# Fitting an antibody to a bacterial ribonuclease H-like protein

How can an antibody grip a surface that mixes charged side chains, small hydrophobic patches and exposed backbone? Burying polar groups costs hydration, which the binder must repay with suitable partners. That is the problem posed by this site on a 14.7 kDa bacterial ribonuclease H-like protein. All structures and outcomes here are computed, with a predicted interface score standing in for experiment.

Target: MTLTIHIDGAARGNPGPAAFAAVFLQDGQLLLEEKQFVGKTTNNVAEYLALLHALRRAAQMGARRLHIFSDSELLVRQMTGVYQVRDPKLRQLYEQAQELVRQFEEVRLTHVPRKQNRQADKLCNQALDEAERLGLTDHHPS

Starting antibody Fv: VH: EVQLVESGGGLVQPGGSLRLSCAASGFKFSSYDRVWVRQAPGKGLEWVAFIEYIESPKYYADTMKGRFTISRDNSKNTLYLQMNSLRAEDTAVYYCTRQRLVTFNRSVWGQGTLVTVSS VL: DIQMTQSPSSLSASVGDRVTITCSASSSDFHVYWYQQKPGKSPKPWIYRNHDLYSGVPSRFSGSGSGTDFTLTISSLQPEDFATYYCQHPDDEPMTFGQGTKVEIK

Predicted complex (target, then binder):
Amino acid sequence: MTLTIHIDGAARGNPGPAAFAAVFLQDGQLLLEEKQFVGKTTNNVAEYLALLHALRRAAQMGARRLHIFSDSELLVRQMTGVYQVRDPKLRQLYEQAQELVRQFEEVRLTHVPRKQNRQADKLCNQALDEAERLGLTDHHPS
Amino acid sequence: EVQLVESGGGLVQPGGSLRLSCAASGFKFSSYDRVWVRQAPGKGLEWVAFIEYIESPKYYADTMKGRFTISRDNSKNTLYLQMNSLRAEDTAVYYCTRQRLVTFNRSVWGQGTLVTVSS
Amino acid sequence: DIQMTQSPSSLSASVGDRVTITCSASSSDFHVYWYQQKPGKSPKPWIYRNHDLYSGVPSRFSGSGSGTDFTLTISSLQPEDFATYYCQHPDDEPMTFGQGTKVEIK
């Protein structure tokens, strides 16, 4: 089983209320869309949380080969071994992602412009809008 | 398993042209970035040209700009390097290589094809 | 453009010696990759992401370094280790190599 997955992570503020999304396709056909509010964090952490979720879900679906698309150049370059990961928090997430990648026969991670990642971006914003309406993003003036 | 085979090298006079080919087997050609690297006799490795697996972005070393064109034919699993206006300093073994997968970024190299530019 | 500078350009050592090759990069953001090349052969991937050995690479080889300074070390040189070693910056725009270090066995 081969999956194509579009991921996105976003924060409103850096750090700020954050969410991730993943869109799963097989042979161009939509299988699953997921989104989740994750509390307060940074854009880069949200992007890694999206990747971790996508890898875990793909494993549960029995996929063996993945093609993952992200509009985060940092995520892609770190995961493909171009950039070093020095930030301790990102390194923990990176190491978890690399361990999950080992469960697959092949994982490809490709950077795309945001306009080629619109559905995942839309789902992220929906998760953030829903969290705001439910009062989950309320950070009082201190 | 995964193989890359270069061809099209040979002897050519200065100002001449050659087209190098790199045939790929054992993987989906359209899913990988492709690079031409050369090595002059007794010298080190020098990057020549790069094409992303998405066809549009192509990149060239400054000394080859305007003279060399990288291209690919995914239906034939073949990468090309068109070399025009050849100079003596273009004499080298030309390698094609497959770069990058997330799963242990293993590069794969062909055996090379020799280009000799000499009068 | 990222500049990769290797040192030394060549060395001679005896079987059993510890050999160290250095590579300096002009930027601190990137991993370094190492290749072994024997005469008349294509380069072979040797070390990836600074310190990880590819399958089949003997454990006497190690890579280390961070920031801009990287090393390849052979803990006990063997006759089959005669080769030229290249460090590489893996950026696809442009990809660059060090000038190489030739290791000769006495």

Binder residues carry HC (heavy chain) or LC (light chain), numbered sequentially along each chain; other residues are the target's. Each design is made from, and compared with, the best so far, called the reference.

## HC T103->Q, HC N105->W

Problem: HC T103 rests against target V101, E106 and V107, while HC N105 has no steady partner. What do larger side chains do here?

Solution: Computed binding goes up sharply, and both mutations enter the reference. HC Q103 hydrogen-bonds to the backbone of target F104 and V107, HC W105 lies against R102, and HC Y32 and HC I54 gain contacts. Glutamine's reach and tryptophan's broad face may both contribute.

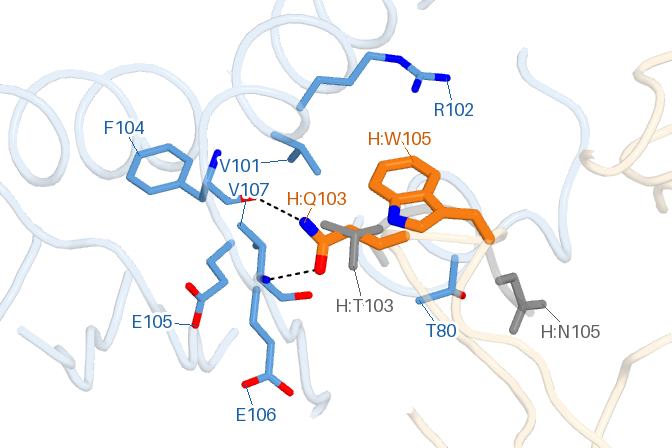
HC T103->Q and HC N105->W near target V101, R102, F104 and V107, with old side chains gray, new ones orange and the target blue. Only one of the repeated predictions is pictured each time, with dashes for its possible hydrogen bonds; the text counts only contacts that most of the models share.

## HC Y32->F, HC F104->G, LC Y33->R, LC D92->E

Problem: HC Y32 hydrogen-bonds to E106, and LC Y33 to the G81 backbone. LC D92 pairs with R77, while HC F104 lacks steady contact. How do these replacements fare?

Solution: The modelled interface deteriorates greatly. Both hydrogen bonds and the salt bridge disappear, suggesting that keeping a ring or a charge does not preserve polar geometry.

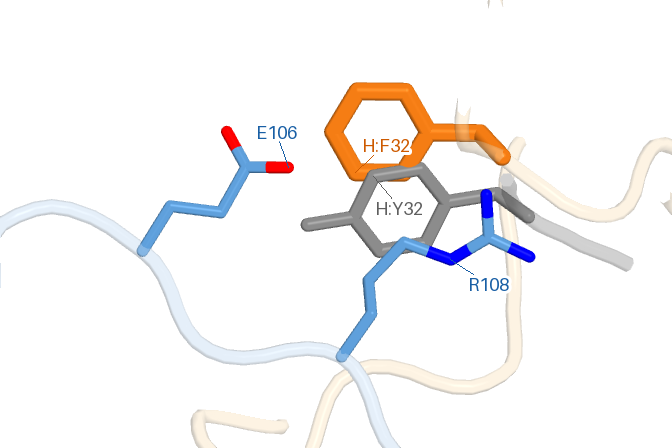
HC Y32->F beside target E106 and R108.

## LC D29->V, LC F30->S

Problem: LC D29 bonds to the Q84 backbone and pairs with R86; LC F30 covers V82 and Y83. What follows from valine and serine?

Solution: Predicted binding is greatly reduced, with no reliable placement of the antibody. Losing both charge and aromatic surface may unseat this loop.

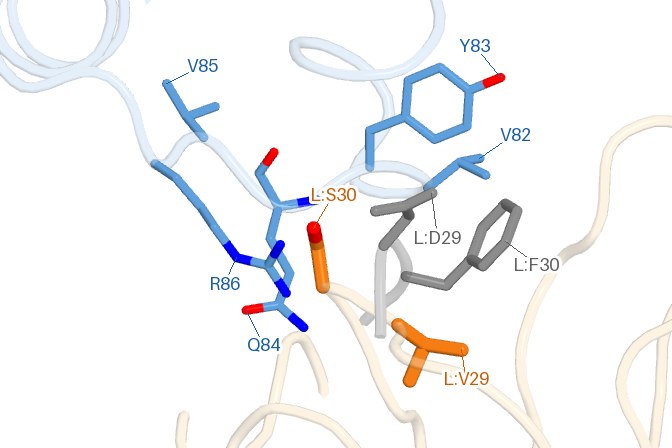
LC D29->V and LC F30->S, overlaid on the reference pose, along target V82 to R86.

## HC Y32->I, LC D29->E, LC F30->L, LC R49->E

Problem: The original residues contact, respectively, E106 and R108, Q84 and R86, V82 through Q84, and Y94. What happens when the rings become aliphatic, the acid lengthens and the arginine becomes acidic?

Solution: This design is far inferior by the score, and its binding mode is uncertain. Lost aromatic packing or a lost Y94 hydrogen bond could be responsible.

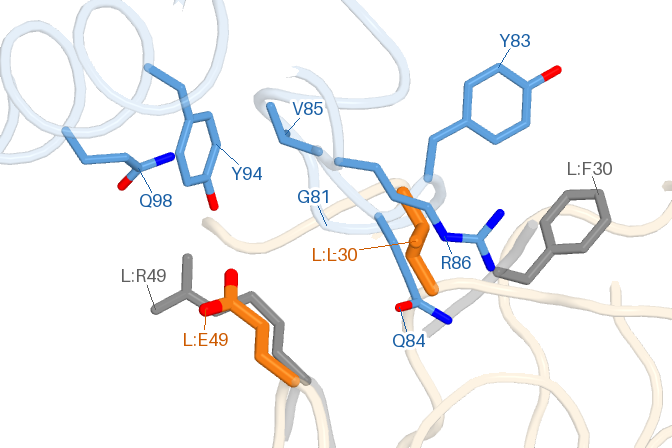
LC F30->L and LC R49->E, overlaid on the reference pose, near target Y83, Q84 and Y94.

## HC R106->P, LC N50->D

Problem: HC R106 only grazes E105, as LC N50 does Q84. Do these peripheral positions matter?

Solution: Computed binding goes down steeply, leaving no trustworthy pose. The sparse contacts do not explain it, though proline may distort the third HC loop.

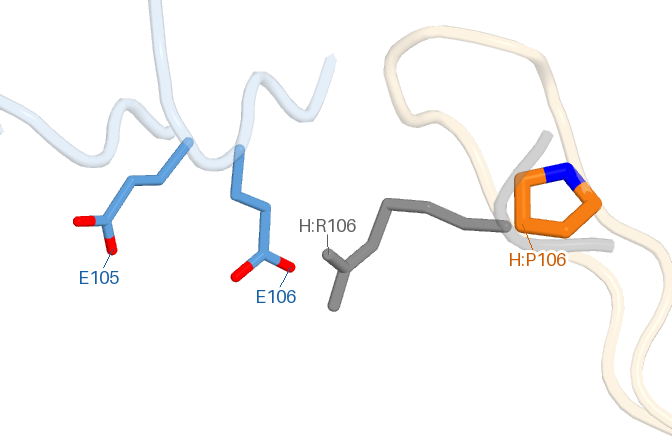
HC R106->P near target E105 and E106.

## HC S31->R, LC R49->N

Problem: HC S31 hydrogen-bonds to H67 and R108, and LC R49 to Y94. What comes of adding one arginine and removing another?

Solution: The pair is expected to reduce affinity greatly, and the docking becomes uncertain. The new arginine might repel R108, while asparagine may fall short of Y94.

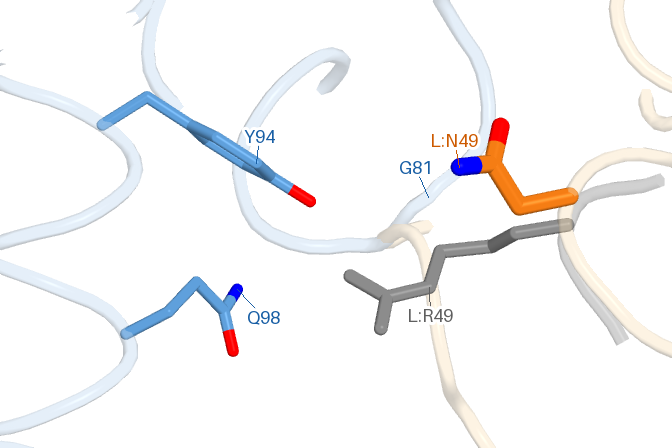
LC R49->N, overlaid on the reference pose, near target G81, Y94 and Q98.

## HC L101->V, LC Y48->N

Problem: HC L101 brushes M79 and T80, and framework residue LC Y48 brushes R102. How does shrinking both play out?

Solution: The modelled interface deteriorates markedly. HC V101 still skims T80, LC N48 has no steady partner, and HC I54 loses V112. Such small changes explain little; the tyrosine may support neighbouring loops.

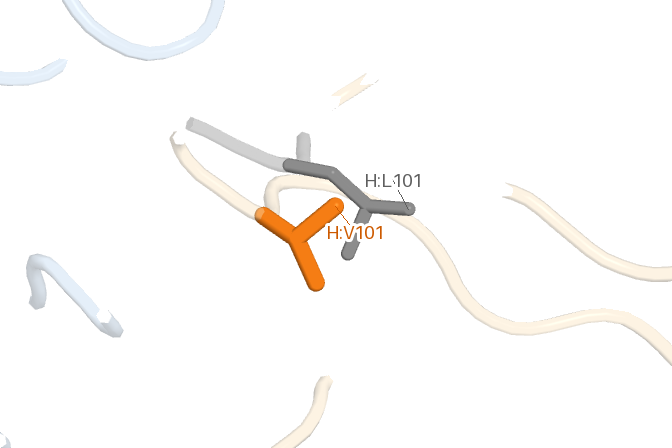
HC L101->V, with no target residue close enough to draw.

## HC K28->T, HC S30->P, HC Y53->F, HC L101->F

Problem: HC K28 grazes R108, HC S30 has no steady contact, HC Y53 covers H67, F69 and T110, and HC L101 skims M79 and T80. What does this combination do?

Solution: Predicted binding is improved, and all four mutations join the reference. HC T28 hydrogen-bonds to R65 and, through its backbone, to E106. Unchanged HC F29 now packs against T2, R65 and L66, while HC F53 keeps tyrosine's partners. HC P30 and HC F101 contact little or nothing. A reshaped first HC loop plausibly explains the gain, though no mutation is isolated.

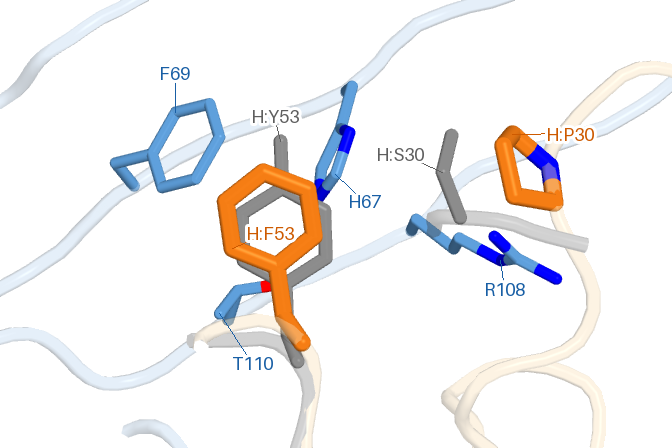
HC Y53->F and HC S30->P with target H67, F69, R108 and T110.

## HC P30->E, HC Y32->A, LC F30->W, LC D91->T

Problem: HC P30 has no steady partner, HC Y32 leans on R108, LC F30 covers V82 and Y83, and LC D91 pairs with R77. What does redistributing bulk and charge do?

Solution: Computed binding goes down sharply. The R108 packing and R77 salt bridge at these positions vanish, LC W30 merely grazes Q84, and HC T28 and HC F29 lose packing against R65. Tryptophan may fit poorly, but the other losses could matter equally.

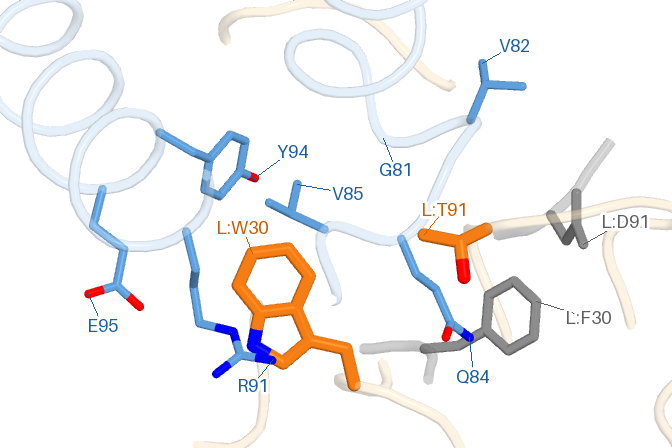
LC F30->W and LC D91->T near target V82 and Q84, with the old binder overlaid on the new pose.

## HC I54->L, HC F101->D

Problem: HC I54 lightly touches P113 and Q116, and HC F101 lightly touches T80. How do an isomer and an acid compare?

Solution: The design is inferior by the score. Both positions remain marginal contacts, although HC V102 gains M79. Partly burying an unpaired aspartate may be the cost.

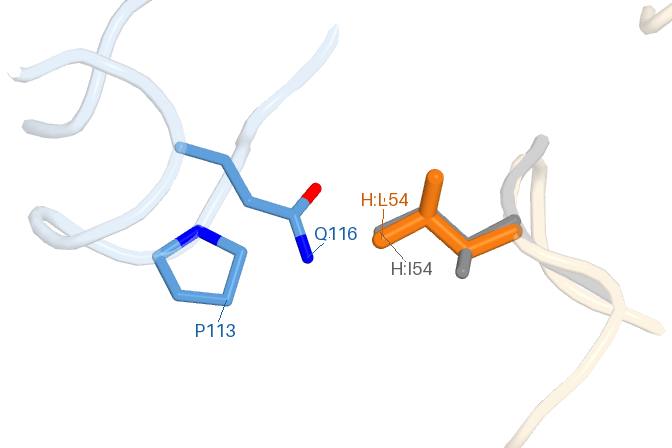
HC I54->L beside target P113 and Q116.

## HC R98->N, LC D91->M

Problem: HC R98 has no steady target contact, whereas LC D91 pairs with R77. What if both become neutral?

Solution: Predicted binding is reduced. Methionine only brushes R77, so the missing salt bridge is a likely cause, though HC R98 could matter indirectly.

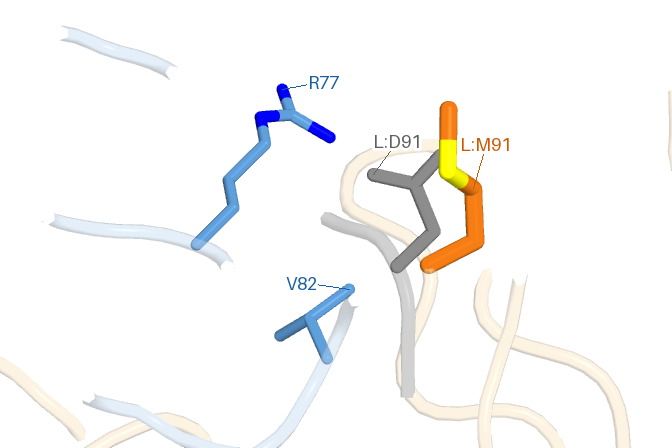
LC D91->M near target R77 and V82.

## HC Q103->L, HC F104->L

Problem: HC Q103 hydrogen-bonds to the V107 backbone, and in this reference HC F104 lies against T80, G81 and Q98. Does leucine suit these positions?

Solution: The modelled interface deteriorates severely, and no dependable pose emerges. Leucine offers neither an amide nor a flat ring, and either absence could count.

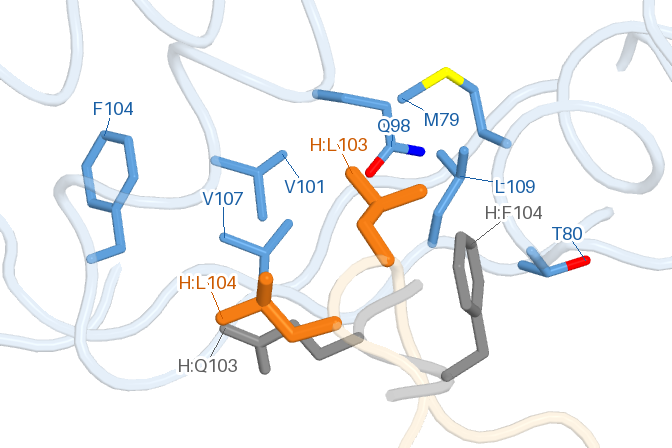
HC Q103->L and HC F104->L near target T80, Q98, V101 and V107.

## HC F29->D, HC P30->T, HC D33->T, LC S28->Y

Problem: HC F29 nestles among T2, R65, L66, H67, E106 and R108, while HC P30 lacks steady contact. HC D33 pairs with R108, and the LC S28 backbone bonds to Q84 and R86. How does the interface respond?

Solution: Computed binding goes down heavily, and the antibody cannot be placed with confidence. Putting a charge in the phenylalanine's niche and removing a salt bridge are plausible causes.

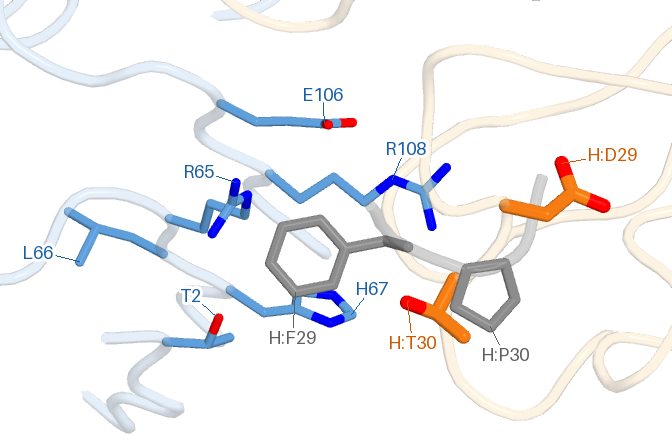
HC F29->D and HC P30->T, overlaid on the reference pose, near target R65, L66, H67 and R108.

## HC V102->L, LC Y33->L

Problem: HC V102 sits against target V101 and L109, and LC Y33 bonds to the G81 backbone. What does leucine bring to each?

Solution: These mutations are expected to reduce affinity greatly, with the pose left unresolved. Leucine may crowd valine's site, and it lacks tyrosine's hydroxyl.

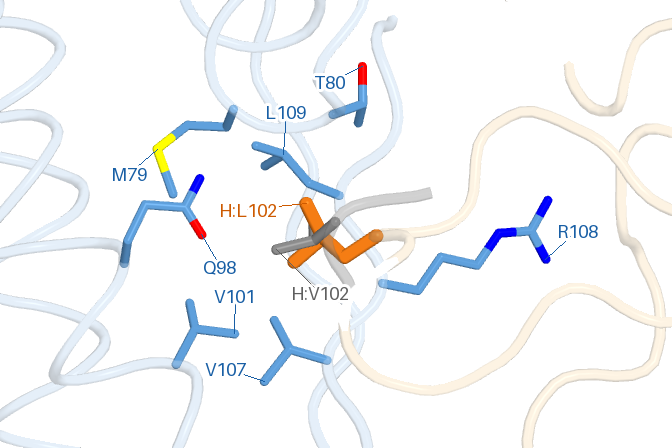
HC V102->L among target M79, V101, V107 and L109.

## HC W105->E, LC D92->E

Problem: HC W105 lies against R102, and LC D92 pairs with R77. How does offering each arginine a glutamate fare?

Solution: The design is far inferior by the score and lacks a credible pose. Opposite charge alone apparently cannot replace the tryptophan's surface, the aspartate's geometry, or both.

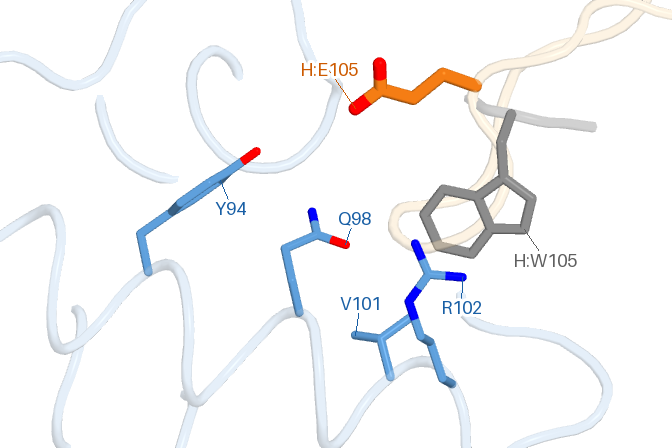
HC W105->E, overlaid on the reference pose, near target Q98, V101 and R102.

## What this target wants

The best design carries HC K28->T, HC S30->P, HC Y53->F, HC L101->F, HC T103->Q and HC N105->W. Its predicted binding is greatly improved over the start, with moderate confidence in the modelled interface.

Final sequence: VH: EVQLVESGGGLVQPGGSLRLSCAASGFTFPSYDRVWVRQAPGKGLEWVAFIEFIESPKYYADTMKGRFTISRDNSKNTLYLQMNSLRAEDTAVYYCTRQRFVQFWRSVWGQGTLVTVSS VL: DIQMTQSPSSLSASVGDRVTITCSASSSDFHVYWYQQKPGKSPKPWIYRNHDLYSGVPSRFSGSGSGTDFTLTISSLQPEDFATYYCQHPDDEPMTFGQGTKVEIK

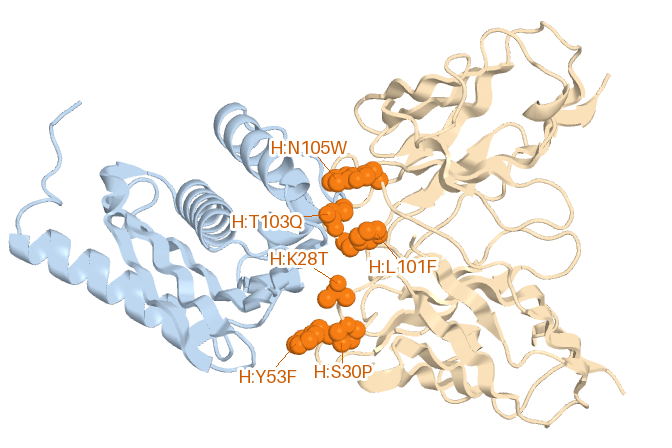
The final complex, with the target pale blue, the binder pale orange and mutated side chains as orange spheres.

In the third HC loop, the predictions favor compact HC V102 against target V101 and L109, an amide at HC 103 for the V107 backbone, and aromatics at HC 104 and HC 105. Along the target's strands, they favor HC T28 bonding to R65, rings at HC 29, HC 32 and HC 53, and HC D33 opposite R108.

On the LC, they favor phenylalanine at 30 over V82 and Y83, hydrogen bonds from LC Y33 to G81 and LC R49 to Y94, and aspartates at 91 and 92 beside R77.

They disfavor stripping interface rings, removing polar partners and assuming that similar side chains are interchangeable. Because every design changes several residues, each single-position preference remains an inference.